# A nanobody against an archaeal adenosylmethionine decarboxylase

The target was adenosylmethionine decarboxylase, an enzyme of polyamine synthesis, from a Nanoarchaeota archaeon. The site was a largely helical surface rich in lysine, arginine and asparagine.

Target sequence: MKVSKIDGQGNHLLLECYDGNFDSLNDENLIKNFLEILPSKLKLNKISEAQVVGYNKEELESGISGMIMMAESHISIHTYPKKNFAVADVFSCKEFNVEECLRILKNRFGFKKINKKLIVREYERD

Starting nanobody: QVQLQESGGGLVQSGGSLRLSCAASRNILNLDAIGWYRQAPGNQRELVASIKPNGDAKYVDSVKGRFTISRDIAENTVYLQMNSLNPEDTAVYYCKGRDLINSEVYNYWGKGTQVTVSS

Predicted complex (target, then binder):
């Protein structure tokens, strides 16, 4: 007897975040705090500490990159403070509140506009 | 749960200054906003000033230019510097924290500290 139902799927939220605050996008402590708290605010469970690395690159390309792992999931962010811009990814096997994620990003980094795309990945495992 | 404790209230003459402190039991960056409300006798509590994790502050019009909200993240403390005080500023000042977890709002209040401005 074959059990054909697959109980899992992946939700990958892709974000382009515009018109943010330079100071907050250039603040490693604020970015680390954001990654540490976002899982719990979305009812997701982290399995690692956030890793945040700043790097110097010429002029407009310097910024901060960070990520945190969750079980079979992750959150990442890459800021470009001199461009007032960031990209962020939230991938999770669980559903999560997309609008809450956007609200937290705006609250913490001051983005005025966020473009989003949600990709749903479904697995066939017979 | 966050516990908030105010200090720094008192009696001051018109034109004087006071600085209020609010000590939080947990990292204030975890809150969506933290700040100050006040309540005069017979009135509802009103917002005075609040600050977001990114440092953006907002103020009620009646205190703009006179009050400054600030914080010490390492000490989990939020301050309200009150200058050019007048008798209409007399109230109990409350520290308030707000958090949203999975779209549910959680509000945390301190016990309040009395500020009295004499003529």
């Amino acid at each position: 007897m074959k059990v054909s139902k697959i109980d899992g799927q992946g939700n990958h939220l892709l974000l382009e975040c515009y018109d943010g605050n330079f100071d907050s996008l250039n603040d490693e402590n604020l970015i680390k705090n954001f990654l540490e708290i976002l899982p719990s605010k979305l009812k997701l469970n982290k399995i690692s500490e956030a890793q945040v690395v700043g790097y110097n690159k010429e002029e407009l390309e310097s910024g901060i990159s960070g990520m945190i792992m969750m079980a079979e999931s992750h959150i990442s962010i890459h800021t470009y403070p001199k461009k007032n811009f960031a990209v962020a990814d939230v991938f999770s096997c669980k559903e999560f509140n997309v609008e809450e994620c956007l609200r937290i990003l705006k609250n913490r980094f001051g983005f005025k506009k966020i473009n989003k795309k949600l990709i749903v990945r479904e697995y066939e495992r017979d | 749960q966050v516990q908030l404790q105010e200090s720094g209230g008192g009696l001051v003459q018109s034109g004087g200054s006071l600085r209020l402190s609010c000590a939080a039991s947990r990292n204030i960056l975890n809150l969506d906003a933290i700040g100050w409300y006040r309540q005069a006798p017979g009135n509802q509590r009103e917002l005075v000033a609040s600050i977001k994790p990114n440092g953006d502050a907002k103020y009620v019009d009646s205190v703009k230019g006179r009050f400054t909200i600030s914080r010490d993240i390492a000490e989990n403390t939020v301050y309200l510097q009150m200058n050019s005080l007048n008798p209409e500023d007399t109230a109990v000042y409350y520290c308030k924290g707000r958090d949203l977890i999975n779209s549910e709002v959680y509000n945390y209040w301190g016990k309040g500290t009395q500020v009295t401005v004499s003529s």

All structures and binding changes here were computed, and none was measured. Numbering is sequential along each chain and follows no antibody scheme. Each mutant was compared with the parent, the best design up to that point, and substitutions were always in the nanobody.

## CDR2 beside the target's Asn107 and Arg108

With proline 53 changed to alanine, engagement with the target was predicted to be severely impaired. The proline had rested against the target's Arg108, and the mutant could not be placed reliably. Its ring probably both supplied contact surface and held CDR2 in shape.

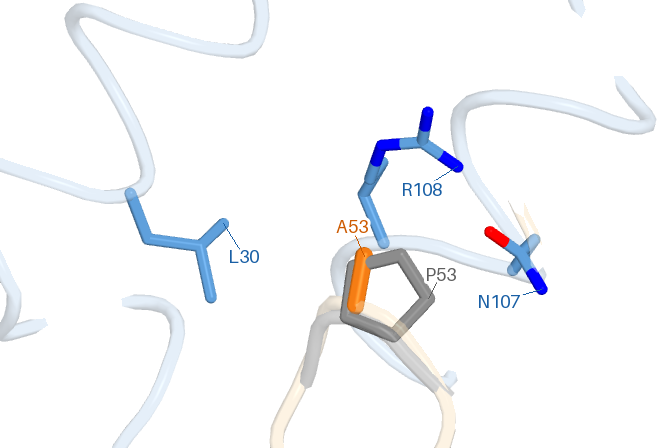
Proline 53 (gray) to alanine (orange), with the target's Leu30, Asn107 and Arg108 in blue. These views use one predicted model apiece and draw its polar contacts as dashes; the text counts only contacts that most of the models share.

The lysine 52 to leucine mutant, modelled in complex, seemed no different as a binder. Either side chain only grazed the target's Asn107, so the charge apparently mattered little. The nanobody's Leu29 gained contact with the target's Leu30, but the parent was kept.

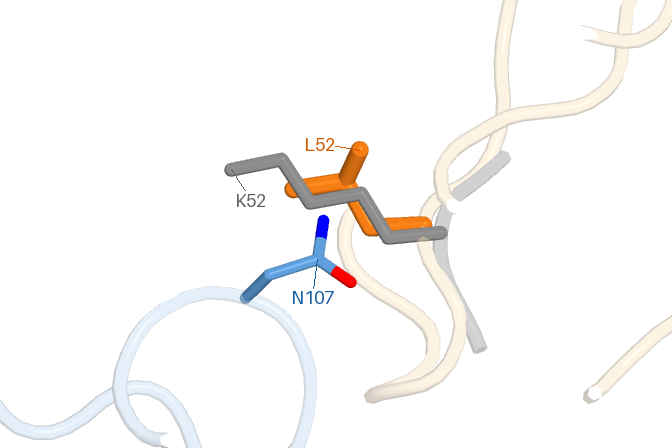
Lysine 52 to leucine, beside the target's Asn107.

## The loops around the target's Lys41

The mutant combining aspartate 99 to lysine with leucine 100 to isoleucine looked like a large step backward in the predictions. In these CDR3 positions, the aspartate had formed a salt bridge with the target's Lys41 and the leucine had leaned on its Arg103. No dependable complex emerged. Repulsion between lysines is a plausible cause, though the isoleucine may have contributed.

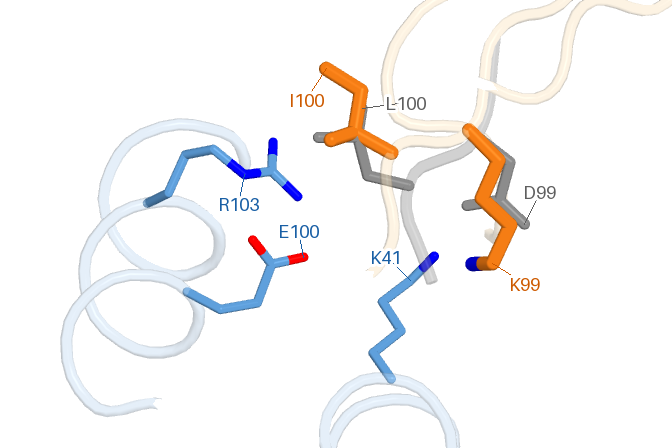
Aspartate 99 to lysine and leucine 100 to isoleucine, laid onto the parent's pose near the target's Lys41, Glu100 and Arg103.

Changing proline 53 to methionine and isoleucine 101 to tryptophan greatly weakened predicted binding, leaving the pose uncertain. The proline ring against the target's Arg108 was gone again, which might have been enough. The isoleucine had only brushed the target's Ser40 and Lys41, and the effect of a bulky ring there could not be separated out.

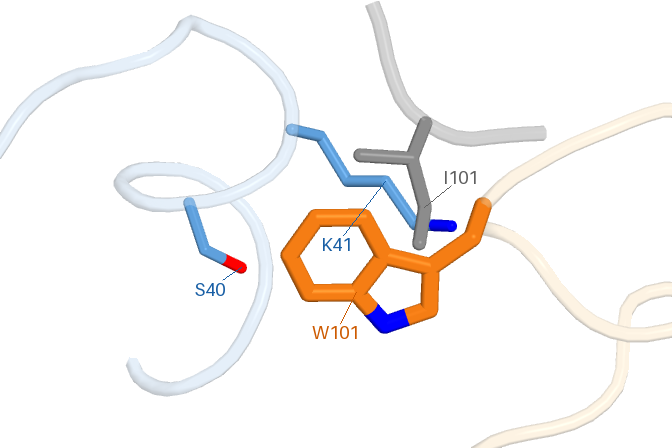
Isoleucine 101 to tryptophan, near the target's Ser40 and Lys41.

The mutant with leucine 31 to isoleucine and aspartate 99 to glycine was expected to bind far less strongly than the parent. It had no convincing binding mode. The CDR1 leucine had made only slight contact with the target's Arg108, so I would suspect the missing salt bridge to Lys41 first.

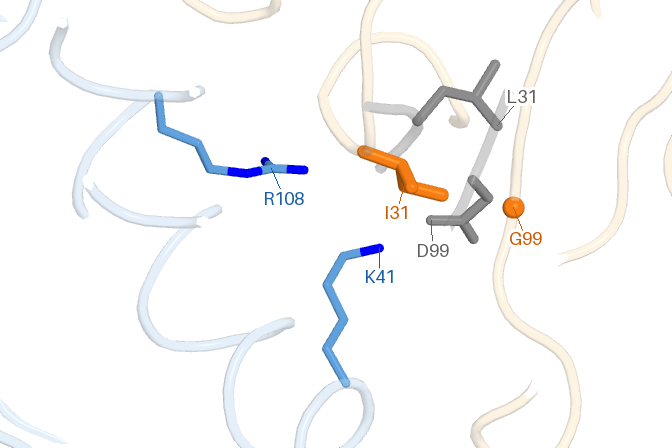
Leucine 31 to isoleucine and aspartate 99 to glycine, laid onto the parent's pose near the target's Lys41 and Arg108.

Lysine 52 to isoleucine with asparagine 102 to glycine conferred improved predicted binding, and this mutant became the parent. Ile52 still only skimmed the target's Asn107. Gly102 lost the asparagine's contact with the target's Lys43 but kept the main-chain hydrogen bond to Lys41. Elsewhere, the nanobody's Leu29 reached the target's Leu30, and its Asn54 gained a backbone hydrogen bond with the target's Ser24. A small resettling of the loops may explain the gain.

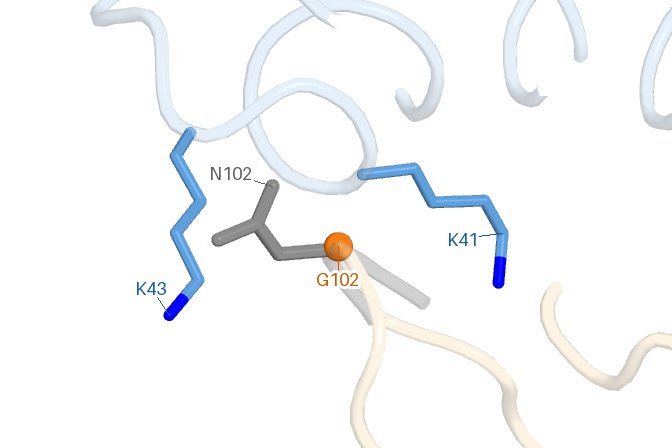
Asparagine 102 to glycine, near the target's Lys41 and Lys43.

With isoleucine 101 changed to valine, computed engagement was preserved, and the parent stayed. Both side chains lay at the fringe of the target's Ser40, Lys41 and Lys43, where one carbon fewer apparently cost little.

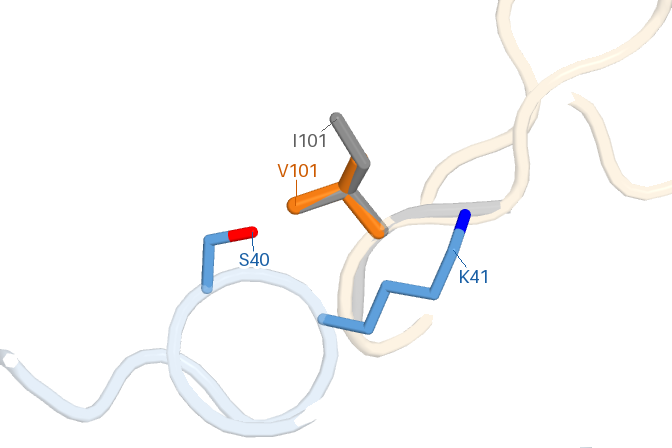
Isoleucine 101 to valine, near the target's Ser40 and Lys41.

## CDR1 and the edges of the interface

The aspartate 32 to asparagine mutant was modelled as a much weaker binder, with no trustworthy pose. In the parent, this aspartate formed salt bridges with the target's Lys41, Arg103 and Arg108, and a backbone hydrogen bond with Asn107. Asparagine is nearly the same shape but neutral, which points to the negative charge as the essential feature.

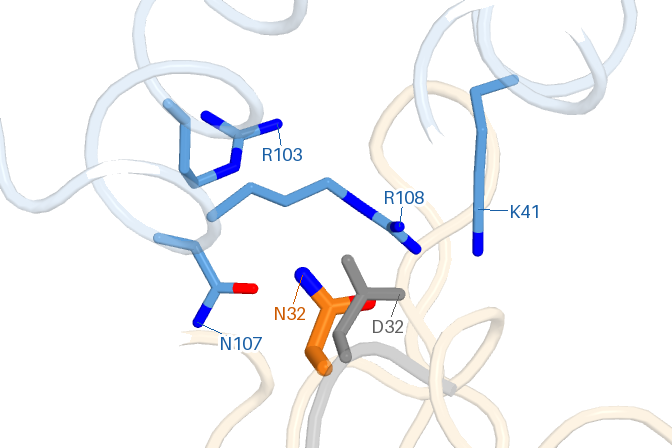
Aspartate 32 to asparagine, among the target's Lys41, Arg103, Asn107 and Arg108.

The mutant with asparagine 30 to isoleucine and isoleucine 52 to arginine looked like a major setback computationally, and could not be docked with any certainty. The asparagine had hydrogen-bonded to the target's Asn33, rested on Ile37 and made backbone hydrogen bonds with Lys41 and Arg108. Isoleucine has no polar side chain to offer Asn33. The arginine added positive charge near a basic surface, although lysine had been tolerated there.

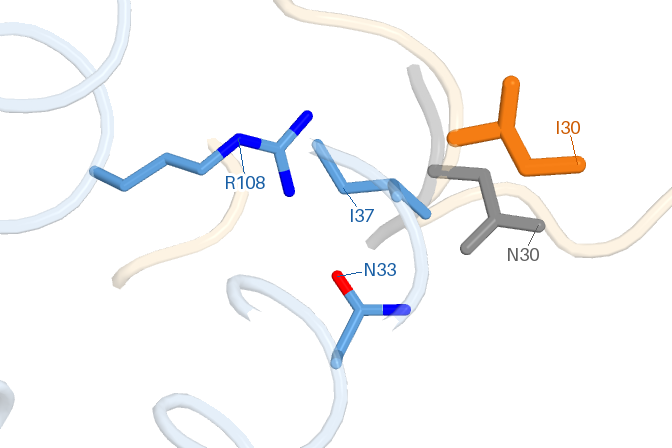
Asparagine 30 to isoleucine, near the target's Asn33, Ile37 and Arg108.

Changing lysine 58 to asparagine and glycine 102 back to asparagine left predicted binding about as it was, and neither was kept. Position 58 made no lasting contact. Asn102 again touched the target's Lys43, while the nanobody's Ile101 settled against Lys41 and its Ser103 bonded to the target's Asn97. Its Leu100, however, lost a backbone hydrogen bond with Lys41. These exchanges may have cancelled, and glycine itself seemed dispensable.

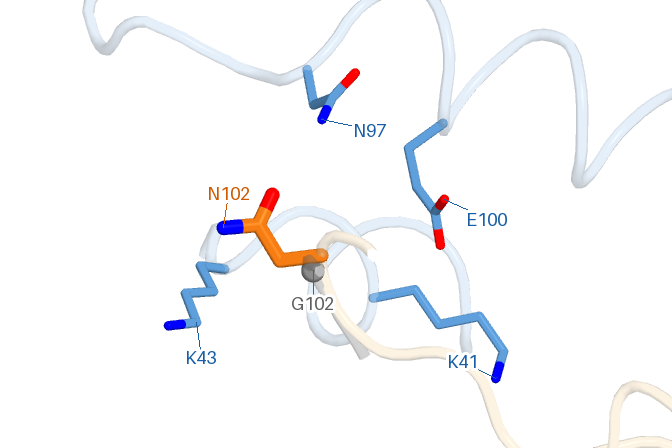
Glycine 102 to asparagine, near the target's Lys41, Lys43, Asn97 and Glu100.

The mutant with leucine 29 to phenylalanine and aspartate 56 to asparagine was predicted to bind less strongly than the parent. Phenylalanine kept the leucine's contacts with the target's Leu30, Asn33 and Arg108, and position 56 still only grazed its Asn21. The nanobody's Asn54 even gained contacts with the target's Lys106 and Asn107. The contacts did not explain the decline.

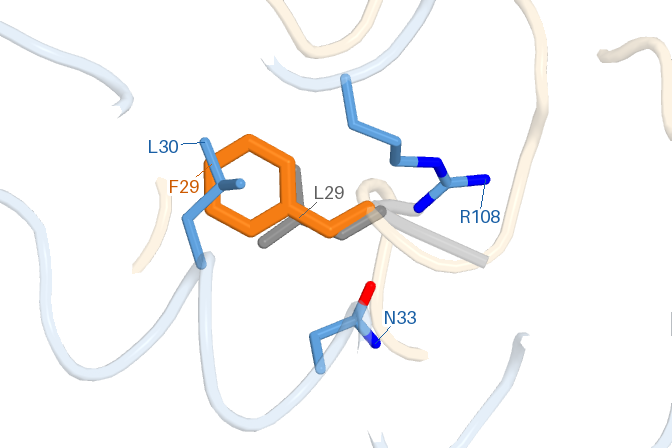
Leucine 29 to phenylalanine, near the target's Leu30, Asn33 and Arg108.

## CDR2 and its neighbouring loops

Alanine 57 to isoleucine conferred improved binding in the model and was carried forward. Neither residue held any steady contact with the target. Nearby, however, the nanobody's Asn54 gained hydrogen bonds involving the target's Asn21 and the backbone of Lys106, and packed against Asn107, while its Leu29 lost touch with the target's Leu30. The branched side chain may have acted indirectly by steadying CDR2.

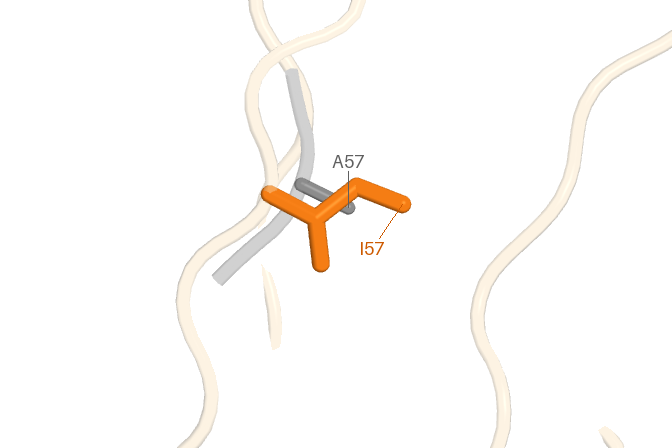
Alanine 57 to isoleucine, with no target residue close enough to be drawn.

With leucine 31 changed to arginine and proline 53 to leucine, engagement was expected to be badly impaired. No credible complex was found. The proline had by then been lying against the target's Asn107 as well as Arg108, and the new arginine risked repulsion from Arg108. Either could have been responsible.

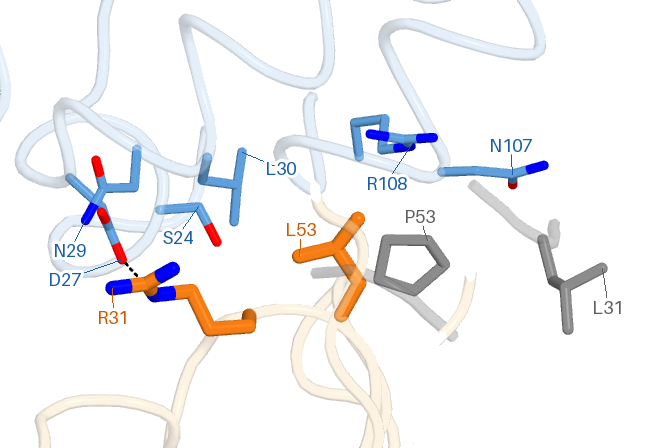
Leucine 31 to arginine and proline 53 to leucine, near the target's Ser24, Leu30, Asn107 and Arg108.

The mutant with leucine 29 to tryptophan and aspartate 99 to glutamate seemed a weaker binder when modelled. Tryptophan kept the leucine's contacts, reached the target's Leu30 and added a hydrogen bond to its Asn33. Glutamate, despite having the same charge as aspartate, lost the salt bridge and scarcely reached the target's Lys41. Its extra length probably misplaced the carboxylate.

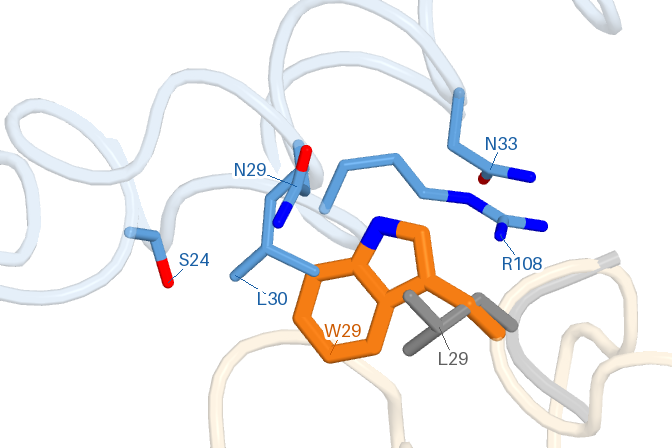
Leucine 29 to tryptophan, near the target's Leu30, Asn33 and Arg108.

Combining asparagine 54 to glutamine with aspartate 99 to glutamate looked like a large step backward in predicted binding. The salt bridge to the target's Lys41 was lost again. Glutamine still lay along the target from Asn107 to Gly110 and kept the main-chain bond to Asn107, but lost the hydrogen bonds with Asn21 and from the side chain to the backbone of Lys106 and Asn107. The steeper fall suggests that the shorter amide fitted better.

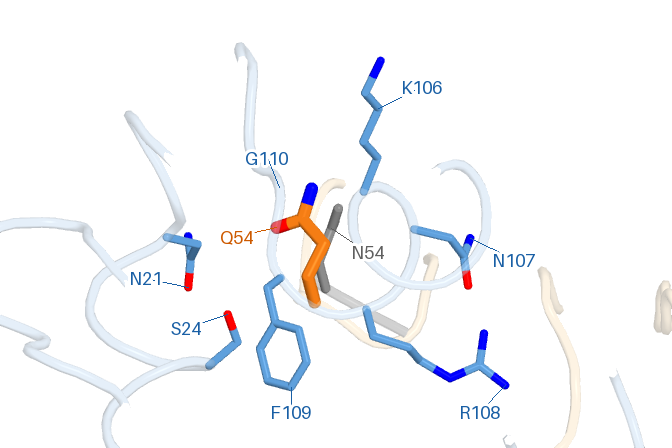
Asparagine 54 to glutamine, near the target's Asn21 and its stretch from Lys106 to Gly110.

## CDR3 along the target's Arg103 helix

Changing leucine 100 to tryptophan and valine 105 to threonine greatly strengthened predicted binding, and both were kept. Tryptophan retained the backbone hydrogen bond with the target's Lys41 and spread beyond Arg103 onto Ile104 and Asn107. The nanobody's Gly102 and Ser103 gained backbone hydrogen bonds with the target's Arg103 and Glu100, respectively, although its Asp32 gave up the salt bridge to Arg103. Position 105 made no persistent contact, so the broad indole ring is the likelier cause, though it was not tested alone.

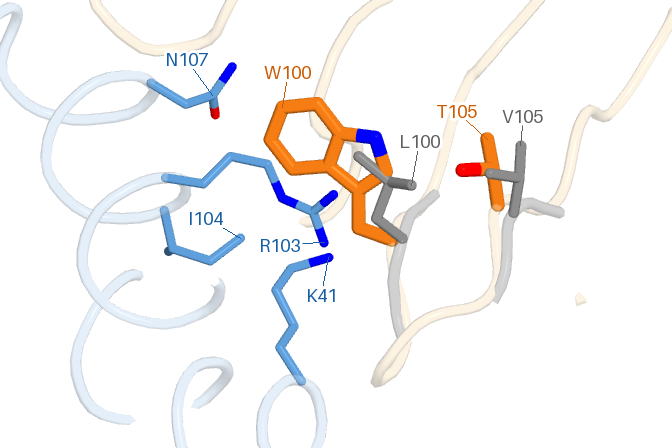
Leucine 100 to tryptophan and valine 105 to threonine, with the target's Lys41, Arg103, Ile104 and Asn107.

## What the target wants

That mutant was the best overall, carrying Ile52, Ile57, Trp100, Gly102 and Thr105. Its interface was modelled with confidence, and it was predicted to bind far better than the starting nanobody.

Final nanobody: QVQLQESGGGLVQSGGSLRLSCAASRNILNLDAIGWYRQAPGNQRELVASIIPNGDIKYVDSVKGRFTISRDIAENTVYLQMNSLNPEDTAVYYCKGRDWIGSETYNYWGKGTQVTVSS

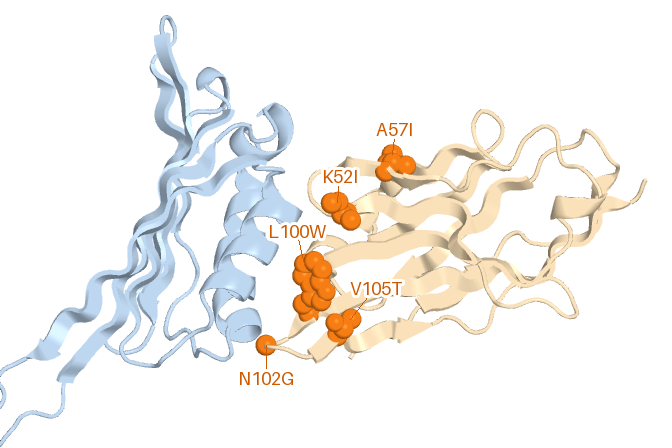
The final complex, with the target pale blue, the nanobody pale orange and the substituted side chains as orange spheres.

The predictions favor short acidic side chains facing this basic site: the nanobody's Asp32 for the target's Lys41 and Arg108, and its Asp99 for Lys41. In CDR2 they favor Pro53 and the compact amide of Asn54 against the target's Asn107 and Arg108, with Ile57 behind them. In CDR1, the best designs kept Asn30 and Leu29 beside the target's Asn33. In CDR3, a large aromatic at position 100 appears to suit the surface of the target's Arg103, Ile104 and Asn107, while positions 101 and 102 tolerate modest changes.

The predictions argue against neutralizing Asp32 or replacing Pro53. On evidence from paired substitutions, they also discourage changing Asp99 even to glutamate, lengthening Asn54, putting aromatics at position 29 and adding positive charge near the target's lysines and arginines.